Shaping a nanobody against a Dabb family protein

The target, a Dabb family protein from Labrys: MIRHCVFLQFRNDIAEETIDELLADFALMKNIVPGLSAVVAGRNDSREGLDRGFRHGFIMDFDNEAAREAYLSHPARAALAERLLPCLDSGLDGVMVADFTL

The starting nanobody: QVQLQESGGGLVQAGDSLRLSCAASGRTSNIRLMGWFRQAPGKEREFVAASGVDTFYTDSVKGRFTISRNNAKNTVYLQMNSLKPEDTAVYYCVALAARFDSVTNGIEVFEYWGQGTQVTVSS

Folding the sequences together gives this model.
Amino acid sequence: MIRHCVFLQFRNDIAEETIDELLADFALMKNIVPGLSAVVAGRNDSREGLDRGFRHGFIMDFDNEAAREAYLSHPARAALAERLLPCLDSGLDGVMVADFTL
Amino acid sequence: QVQLQESGGGLVQAGDSLRLSCAASGRTSNIRLMGWFRQAPGKEREFVAASGVDTFYTDSVKGRFTISRNNAKNTVYLQMNSLKPEDTAVYYCVALAARFDSVTNGIEVFEYWGQGTQVTVSS
């Protein structure tokens, strides 16, 4: 199992409703991509003051490497990435990704 | 809850067209995406097409199938042109809803499926 963690820093002028819609559409990928077994998406609720401006994100659990590759190459994911990138603060500097093998 | 009513399946010859319809009723305000999956005999259910903010198609149907959506009627359509025997399957309508939950600060996702409609394409 692979846990794919994505943390996002949105521009300040992006409405929370728009962020929620983007996160919802990433969460719906669970129902589209075979082997994407869980998605958690929402707001960073940490109380430690260490979010570094990354106030939103999603976590995806893949059954195996093949499922992760199917997601990364999926046309629906590609379309979502195109919608997401203009909303991020400083482009790809507004994305942090960590993958863990469980 | 959301209920899905499918129609338009049937038996056709290769090269023919069919149009599938799926109407959603009930609590439809949070629907983000409506679409179609299919399951051929002995195979896993596979994604065909979906309409939300954008439209998406699996590679094998691009250029032949067109998804469209009437949001006022909460209805999705799948126009299937140039049908091939390999398109033979049960076609399932899906509606995917989402809402932000202020208690968890998370997105909650709900999925609803139709009963399926048979499409058979003979050579």

Numbering runs sequentially along each chain, without an antibody scheme. All structures and outcomes here are computed predictions, not measurements.

The site spans a helical stretch of the target from D20 to I32, a strand from V40 to R43, and a mostly helical patch from H74 to R83. The nanobody's CDR3 loop lies across the first stretch and the strand, CDR1 meets target D25, and CDR2 reaches the last patch. Every change is in the binder.

Is a design with L to V at position 96, F to H at 100 and I to V at 107 a tighter or looser binder than the start?

Result: Far looser, by prediction. No reliable pose emerges. Binder L96 originally rests on target L28 and N31, F100 on target D20 and R43, and I107 among target D20, L23, A24 and A41. Shrinking all three probably sacrifices nonpolar packing.

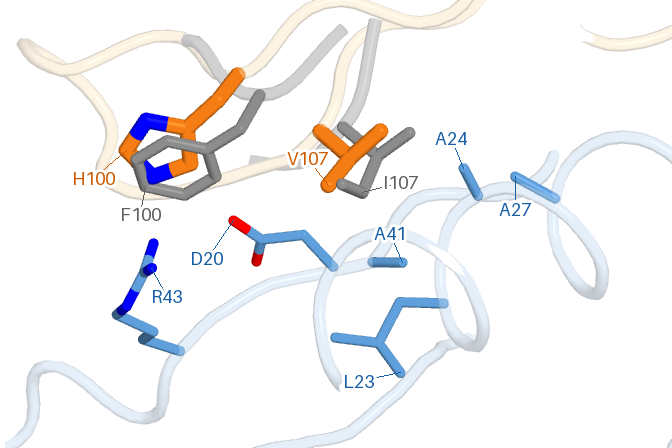
I to V at 107 and F to H at 100 near target L23 and R43, with old side chains gray, new ones orange and target residues blue. In every panel, a dashed line is a polar contact in that particular model; the text follows the consensus of the predictions, so the two can differ.

With R to K at position 32, L to H at 33, D to N at 54 and E to L at 111, would the binder hold more firmly?

Result: No, much less firmly in the model, with no dependable pose. Lysine keeps the charge behind the salt bridge to target D25, but leucine cannot replace binder E111's hydrogen bond to target N31. Histidine may also be too polar beside target L28 and I32.

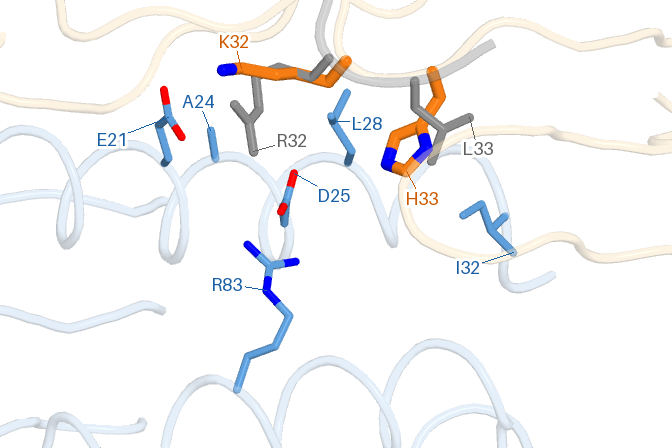
R to K at 32 and L to H at 33 near target D25, L28 and I32.

Does a design with D to G at position 54, L to Q at 96 and G to A at 106 lose affinity?

Result: Yes, predicted affinity falls. Binder Q96 still meets target L28 and N31, adding a hydrogen bond to the latter, while binder V53 moves from target R83 to L80. Positions 54 and 106 contribute little contact before or after. Perhaps the new bond does not repay placing a polar amide against leucine.

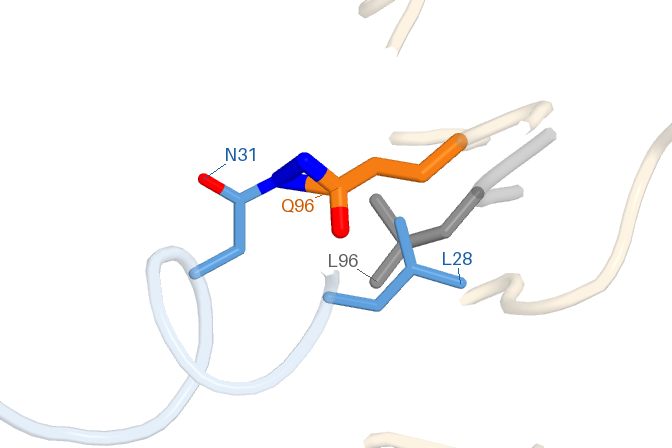
L to Q at 96 beside target L28 and N31.

Are L to A at position 33, Y to P at 57 and F to E at 100 together positive, negative or null for affinity?

Result: Strongly negative, as modelled. The binder's placement becomes uncertain. Glutamate replaces a ring lying against target D20 and R43 and may repel the aspartate. Alanine shortens a side chain that only grazes the target, and proline could distort the backbone near CDR2.

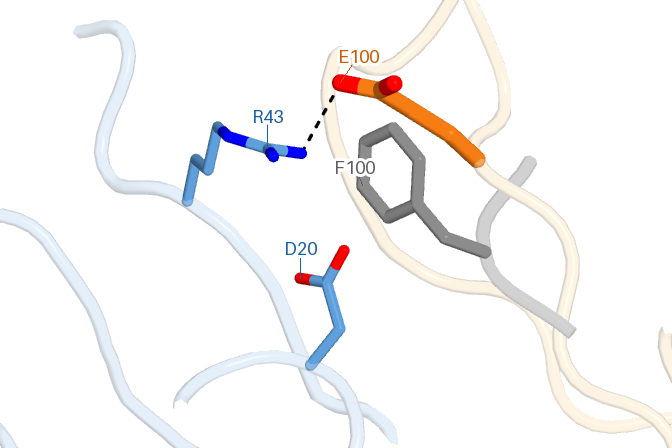
F to E at 100 beside target D20 and R43.

After L to S at position 96, A to Y at 97 and F to T at 100, does binding go down?

Result: Yes, predicted binding drops steeply. Binder S96 leaves target L28 and N31, Y97 finds no lasting partner, and T100 trades aromatic packing for a hydrogen bond to target D20. The binder shifts, bringing its F47 onto target N31 but breaking its backbone bond to target R43. Small polar groups seem poor substitutes here.

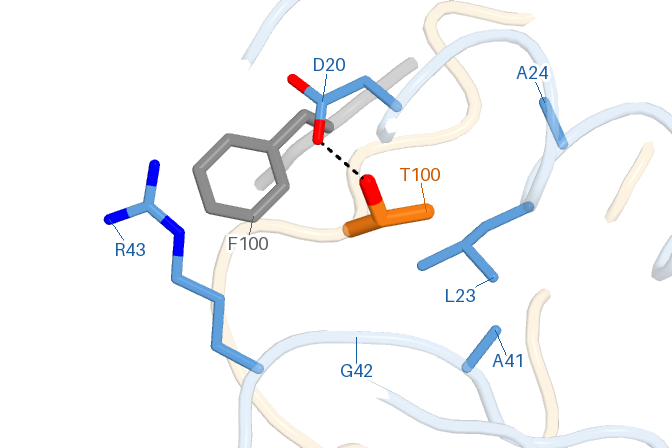
F to T at 100 near target D20 and R43.

Do L to Y at position 33, N to E at 105 and I to K at 107 make a tighter or looser binder?

Result: A far looser one is predicted, without a trustworthy pose. Binder N105 and I107 ordinarily bond, backbone to backbone, with target R43 and A41. Lysine would put a charge against nonpolar target L23 and A24, a plausible cost, though the other changes may contribute.

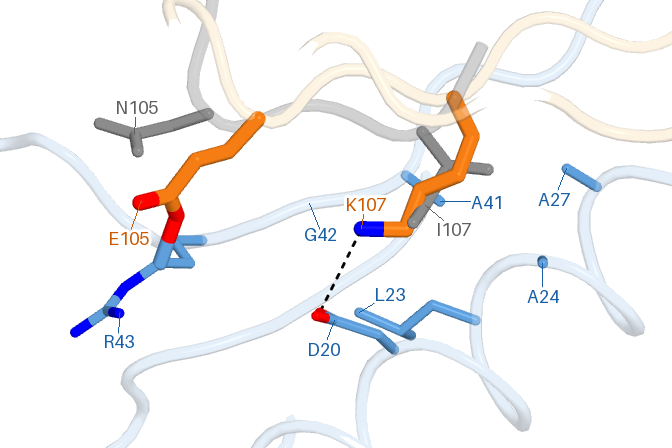
I to K at 107 and N to E at 105 near target L23, A41 and R43.

Would R to I at position 32, V to R at 53 and F to V at 56 give a firmer hold?

Result: No, the expected hold is much weaker, and the pose is unresolved. Isoleucine cannot form the salt bridge to target D25, arginine at 53 may repel target R83, and valine offers target A76 less surface than phenylalanine.

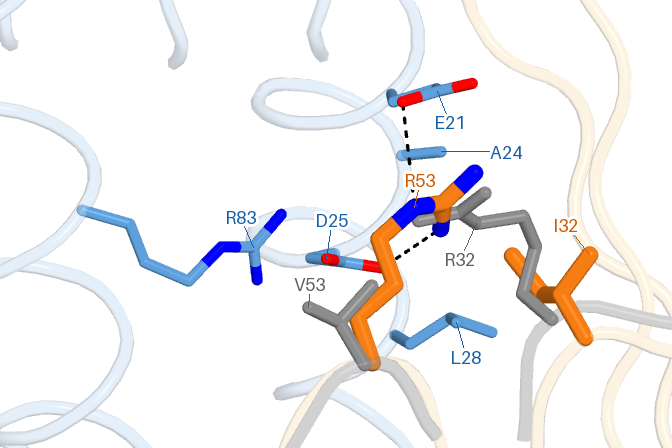
R to I at 32 and V to R at 53 near target D25 and R83.

Is affinity lost with N to H at position 30, G to L at 52 and G to L at 106?

Result: No, predicted affinity rises, and this replaces the start as the best design so far. Where the glycines make little or no contact, binder L52 now meets target D25 and binder L106 covers target V40. Position 30 stays out of contact, so the added leucine packing is the likely reason.

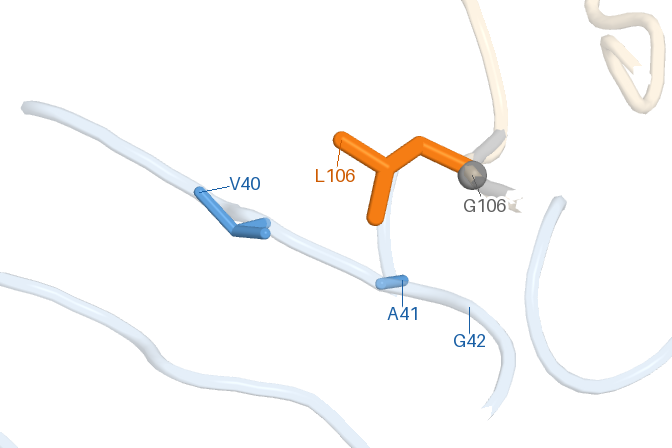
G to L at 106 beside target V40, A41 and G42.

On this new background, how would you rate S to F at position 29, H to N at 30, L to D at 52 and L to V at 106?

Result: Strongly negative for computed affinity. Binder D52 replaces packing with a negative charge beside target D25, probably causing repulsion. The shorter V106 touches target A41 instead of V40, while binder positions 29 and 30 remain unengaged.

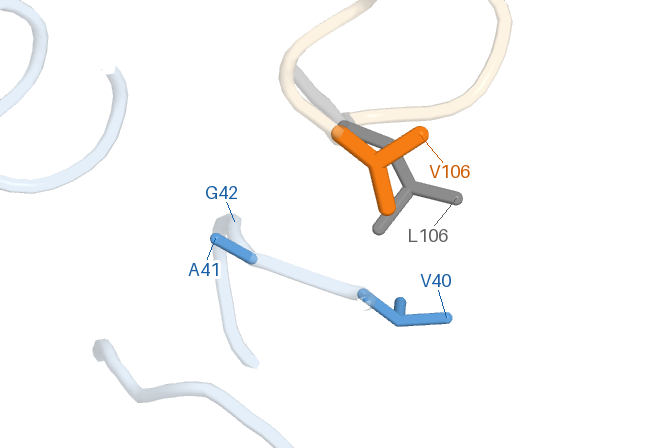
L to V at 106 beside target V40, A41 and G42.

Does binding fall after F to Q at position 100, I to L at 107 and E to H at 111?

Result: Yes, sharply, in the prediction. Binder Q100 exchanges ring packing for a hydrogen bond to target R43. Binder L107 keeps its backbone bond but loses target D20, and H111 still bonds to target N31. With hydrogen bonds preserved, lost packing is the likelier explanation.

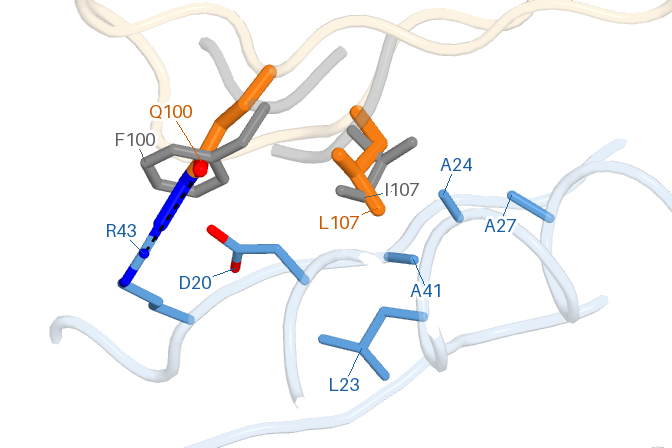
I to L at 107 and F to Q at 100 near target D20, A41 and R43.

Is binding tighter or looser with F to Y at position 56, L to V at 96, N to G at 105 and F to N at 110?

Result: Tighter, as modelled, and all four carry forward. The ring at 56 keeps target P75 and A76, leaves A79 and gains I32 and H74, bridging two parts of the site, which may explain the gain. Binder V96 retains its packing and G105 its backbone bond, while 110 stays out of contact. Binder E111 gains a salt bridge to target K30, and binder L33 and A98 settle on target L28, although some packing elsewhere is lost.

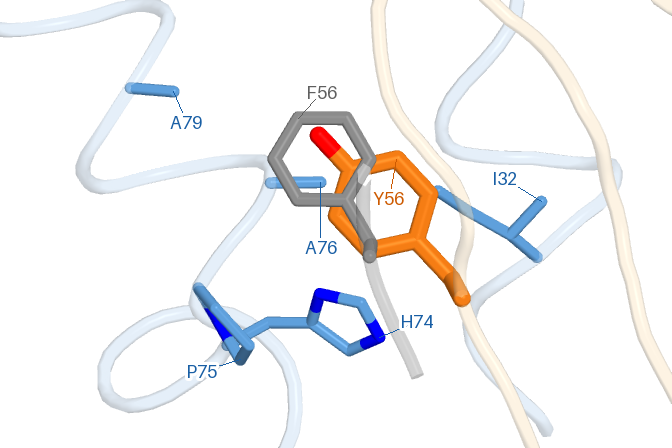
F to Y at 56 near target I32, H74, P75 and A76.

With V to G at position 53, D to G at 54 and V to E at 103, would the binder hold more firmly?

Result: Yes, a firmer hold is predicted, making this the best design so far. The old residues scarcely meet the target, and the new ones make no lasting contact. However, binder A50 and L52 now reach target I32, and binder V109 gains contact with target L28. The glycines may let CDR2 settle closer.

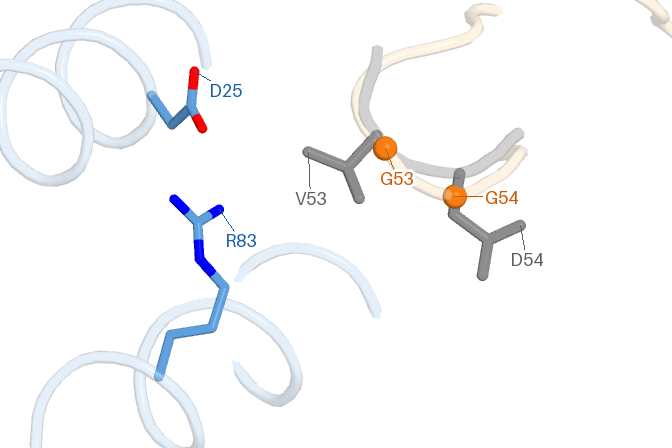
V to G at 53 and D to G at 54, with target D25 and R83.

Do R to Q at position 32, L to F at 33 and E to L at 111 cost affinity?

Result: Yes, a large loss is computed. Salt bridges to target D25 and K30 vanish, as does the hydrogen bond to target N31. Binder F33 adds contact with that asparagine, but binder A50 and L52 leave target I32. Extra bulk apparently cannot replace the charge pairs.

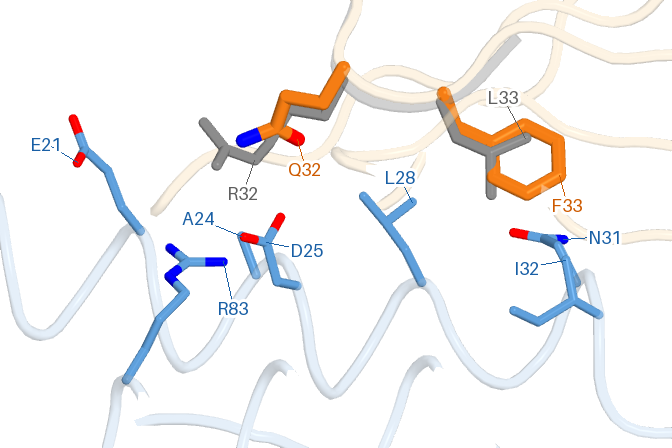
R to Q at 32 and L to F at 33 near target D25, L28 and I32.

Positive, negative or null: R to S at position 32, L to Y at 33, L to G at 106 and E to Y at 111?

Result: Heavily negative for predicted affinity. Both tyrosines hydrogen-bond to target N31, but both salt bridges disappear again, glycine gives up target V40, and binder Y56 loses target P75. These losses seem to outweigh the tyrosines' contacts.

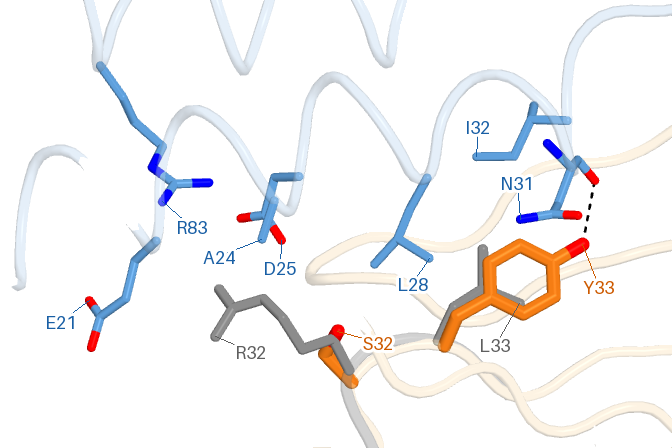
L to Y at 33 and R to S at 32 near target D25 and N31.

After R to N at position 32, Y to V at 56 and A to L at 98, does binding go down?

Result: Yes, modelled binding falls a long way, leaving no convincing pose. Asparagine lacks the charge for target D25, valine probably cannot span target I32 to P75, and leucine may crowd alanine's spot against target A24 and L28.

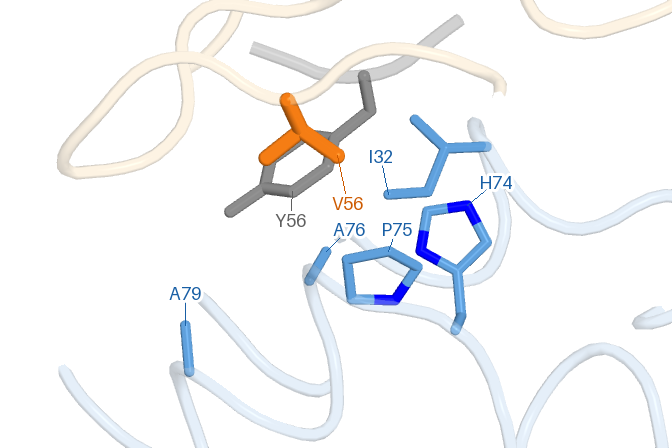
Y to V at 56 near target I32, H74 and P75.

Is the binder tighter or looser with Y to H at position 56, A to S at 98, F to W at 100 and V to P at 109?

Result: Much looser, by prediction. Four packing residues change together, two of them neighbors of target L28. Added polarity, a bulkier ring or proline's rigid backbone could each hurt, but without a reliable pose the contacts cannot say which.

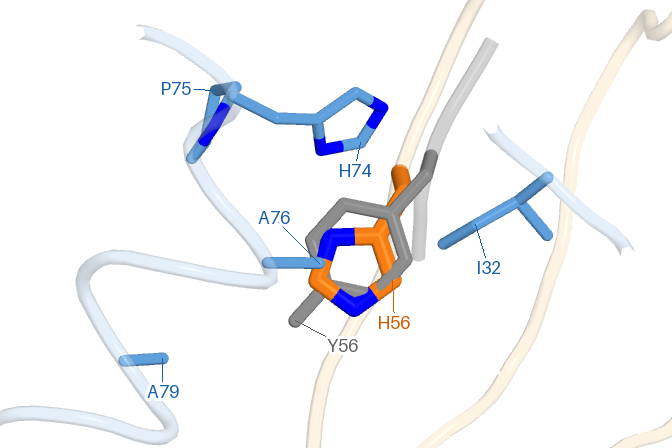
Y to H at 56 near target I32, H74 and P75.

Would R to Y at position 32, L to M at 33 and F to Y at 100 strengthen the hold?

Result: No, the predicted hold is far weaker and the placement uncertain. Tyrosine at 32 cannot keep the salt bridge to target D25, a plausible cause. The milder changes may also disturb packing, 33 against target L28 and I32, and 100 against target D20 and R43.

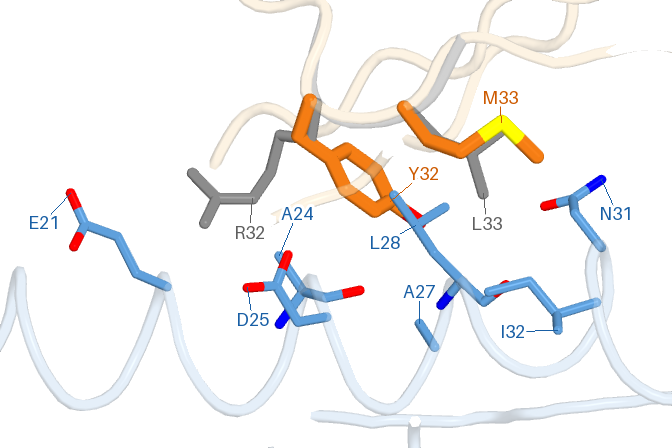
R to Y at 32 and L to M at 33, laid onto the earlier design's pose near target D25, L28 and I32.

The best design overall, predicted to bind far better than the start: QVQLQESGGGLVQAGDSLRLSCAASGRTSHIRLMGWFRQAPGKEREFVAASLGGTYYTDSVKGRFTISRNNAKNTVYLQMNSLKPEDTAVYYCVAVAARFDSETGLIEVNEYWGQGTQVTVSS

It carries H30, L52, G53, G54, Y56, V96, E103, G105, L106 and N110, and its interface is modelled with confidence.

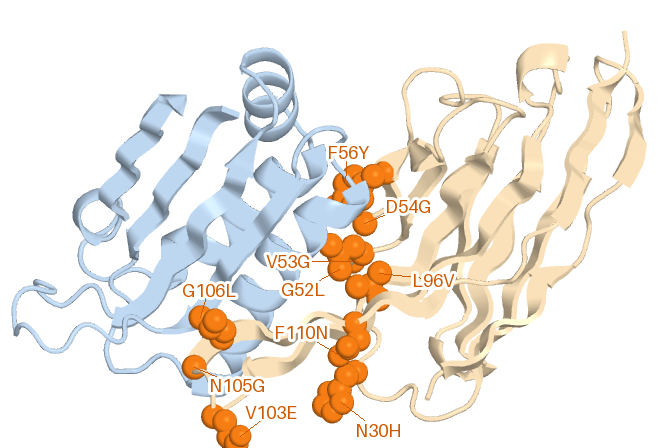
The final complex, target pale blue and binder pale orange, with side chains that differ from the start as orange spheres.

What does this target want? Because the changes come in groups, individual preferences are inferences. The predictions favor nonpolar cover over target L28 and I32, supplied by binder L33, F47, A50, L52, V96, A98 and V109, with Y56 reaching across to target H74 through A76. Along the target strand, they favor backbone hydrogen bonds from binder 105 and 107, with phenylalanine at 100, leucine at 106 and isoleucine at 107 for packing. They also favor two charge pairs, binder R32 with target D25 and binder E111 with target K30.

Designs fare worse in the predictions when they remove those pairs, set like charges together, or trade packing at 96, 100 or 107 for polar groups, even when a new hydrogen bond appears.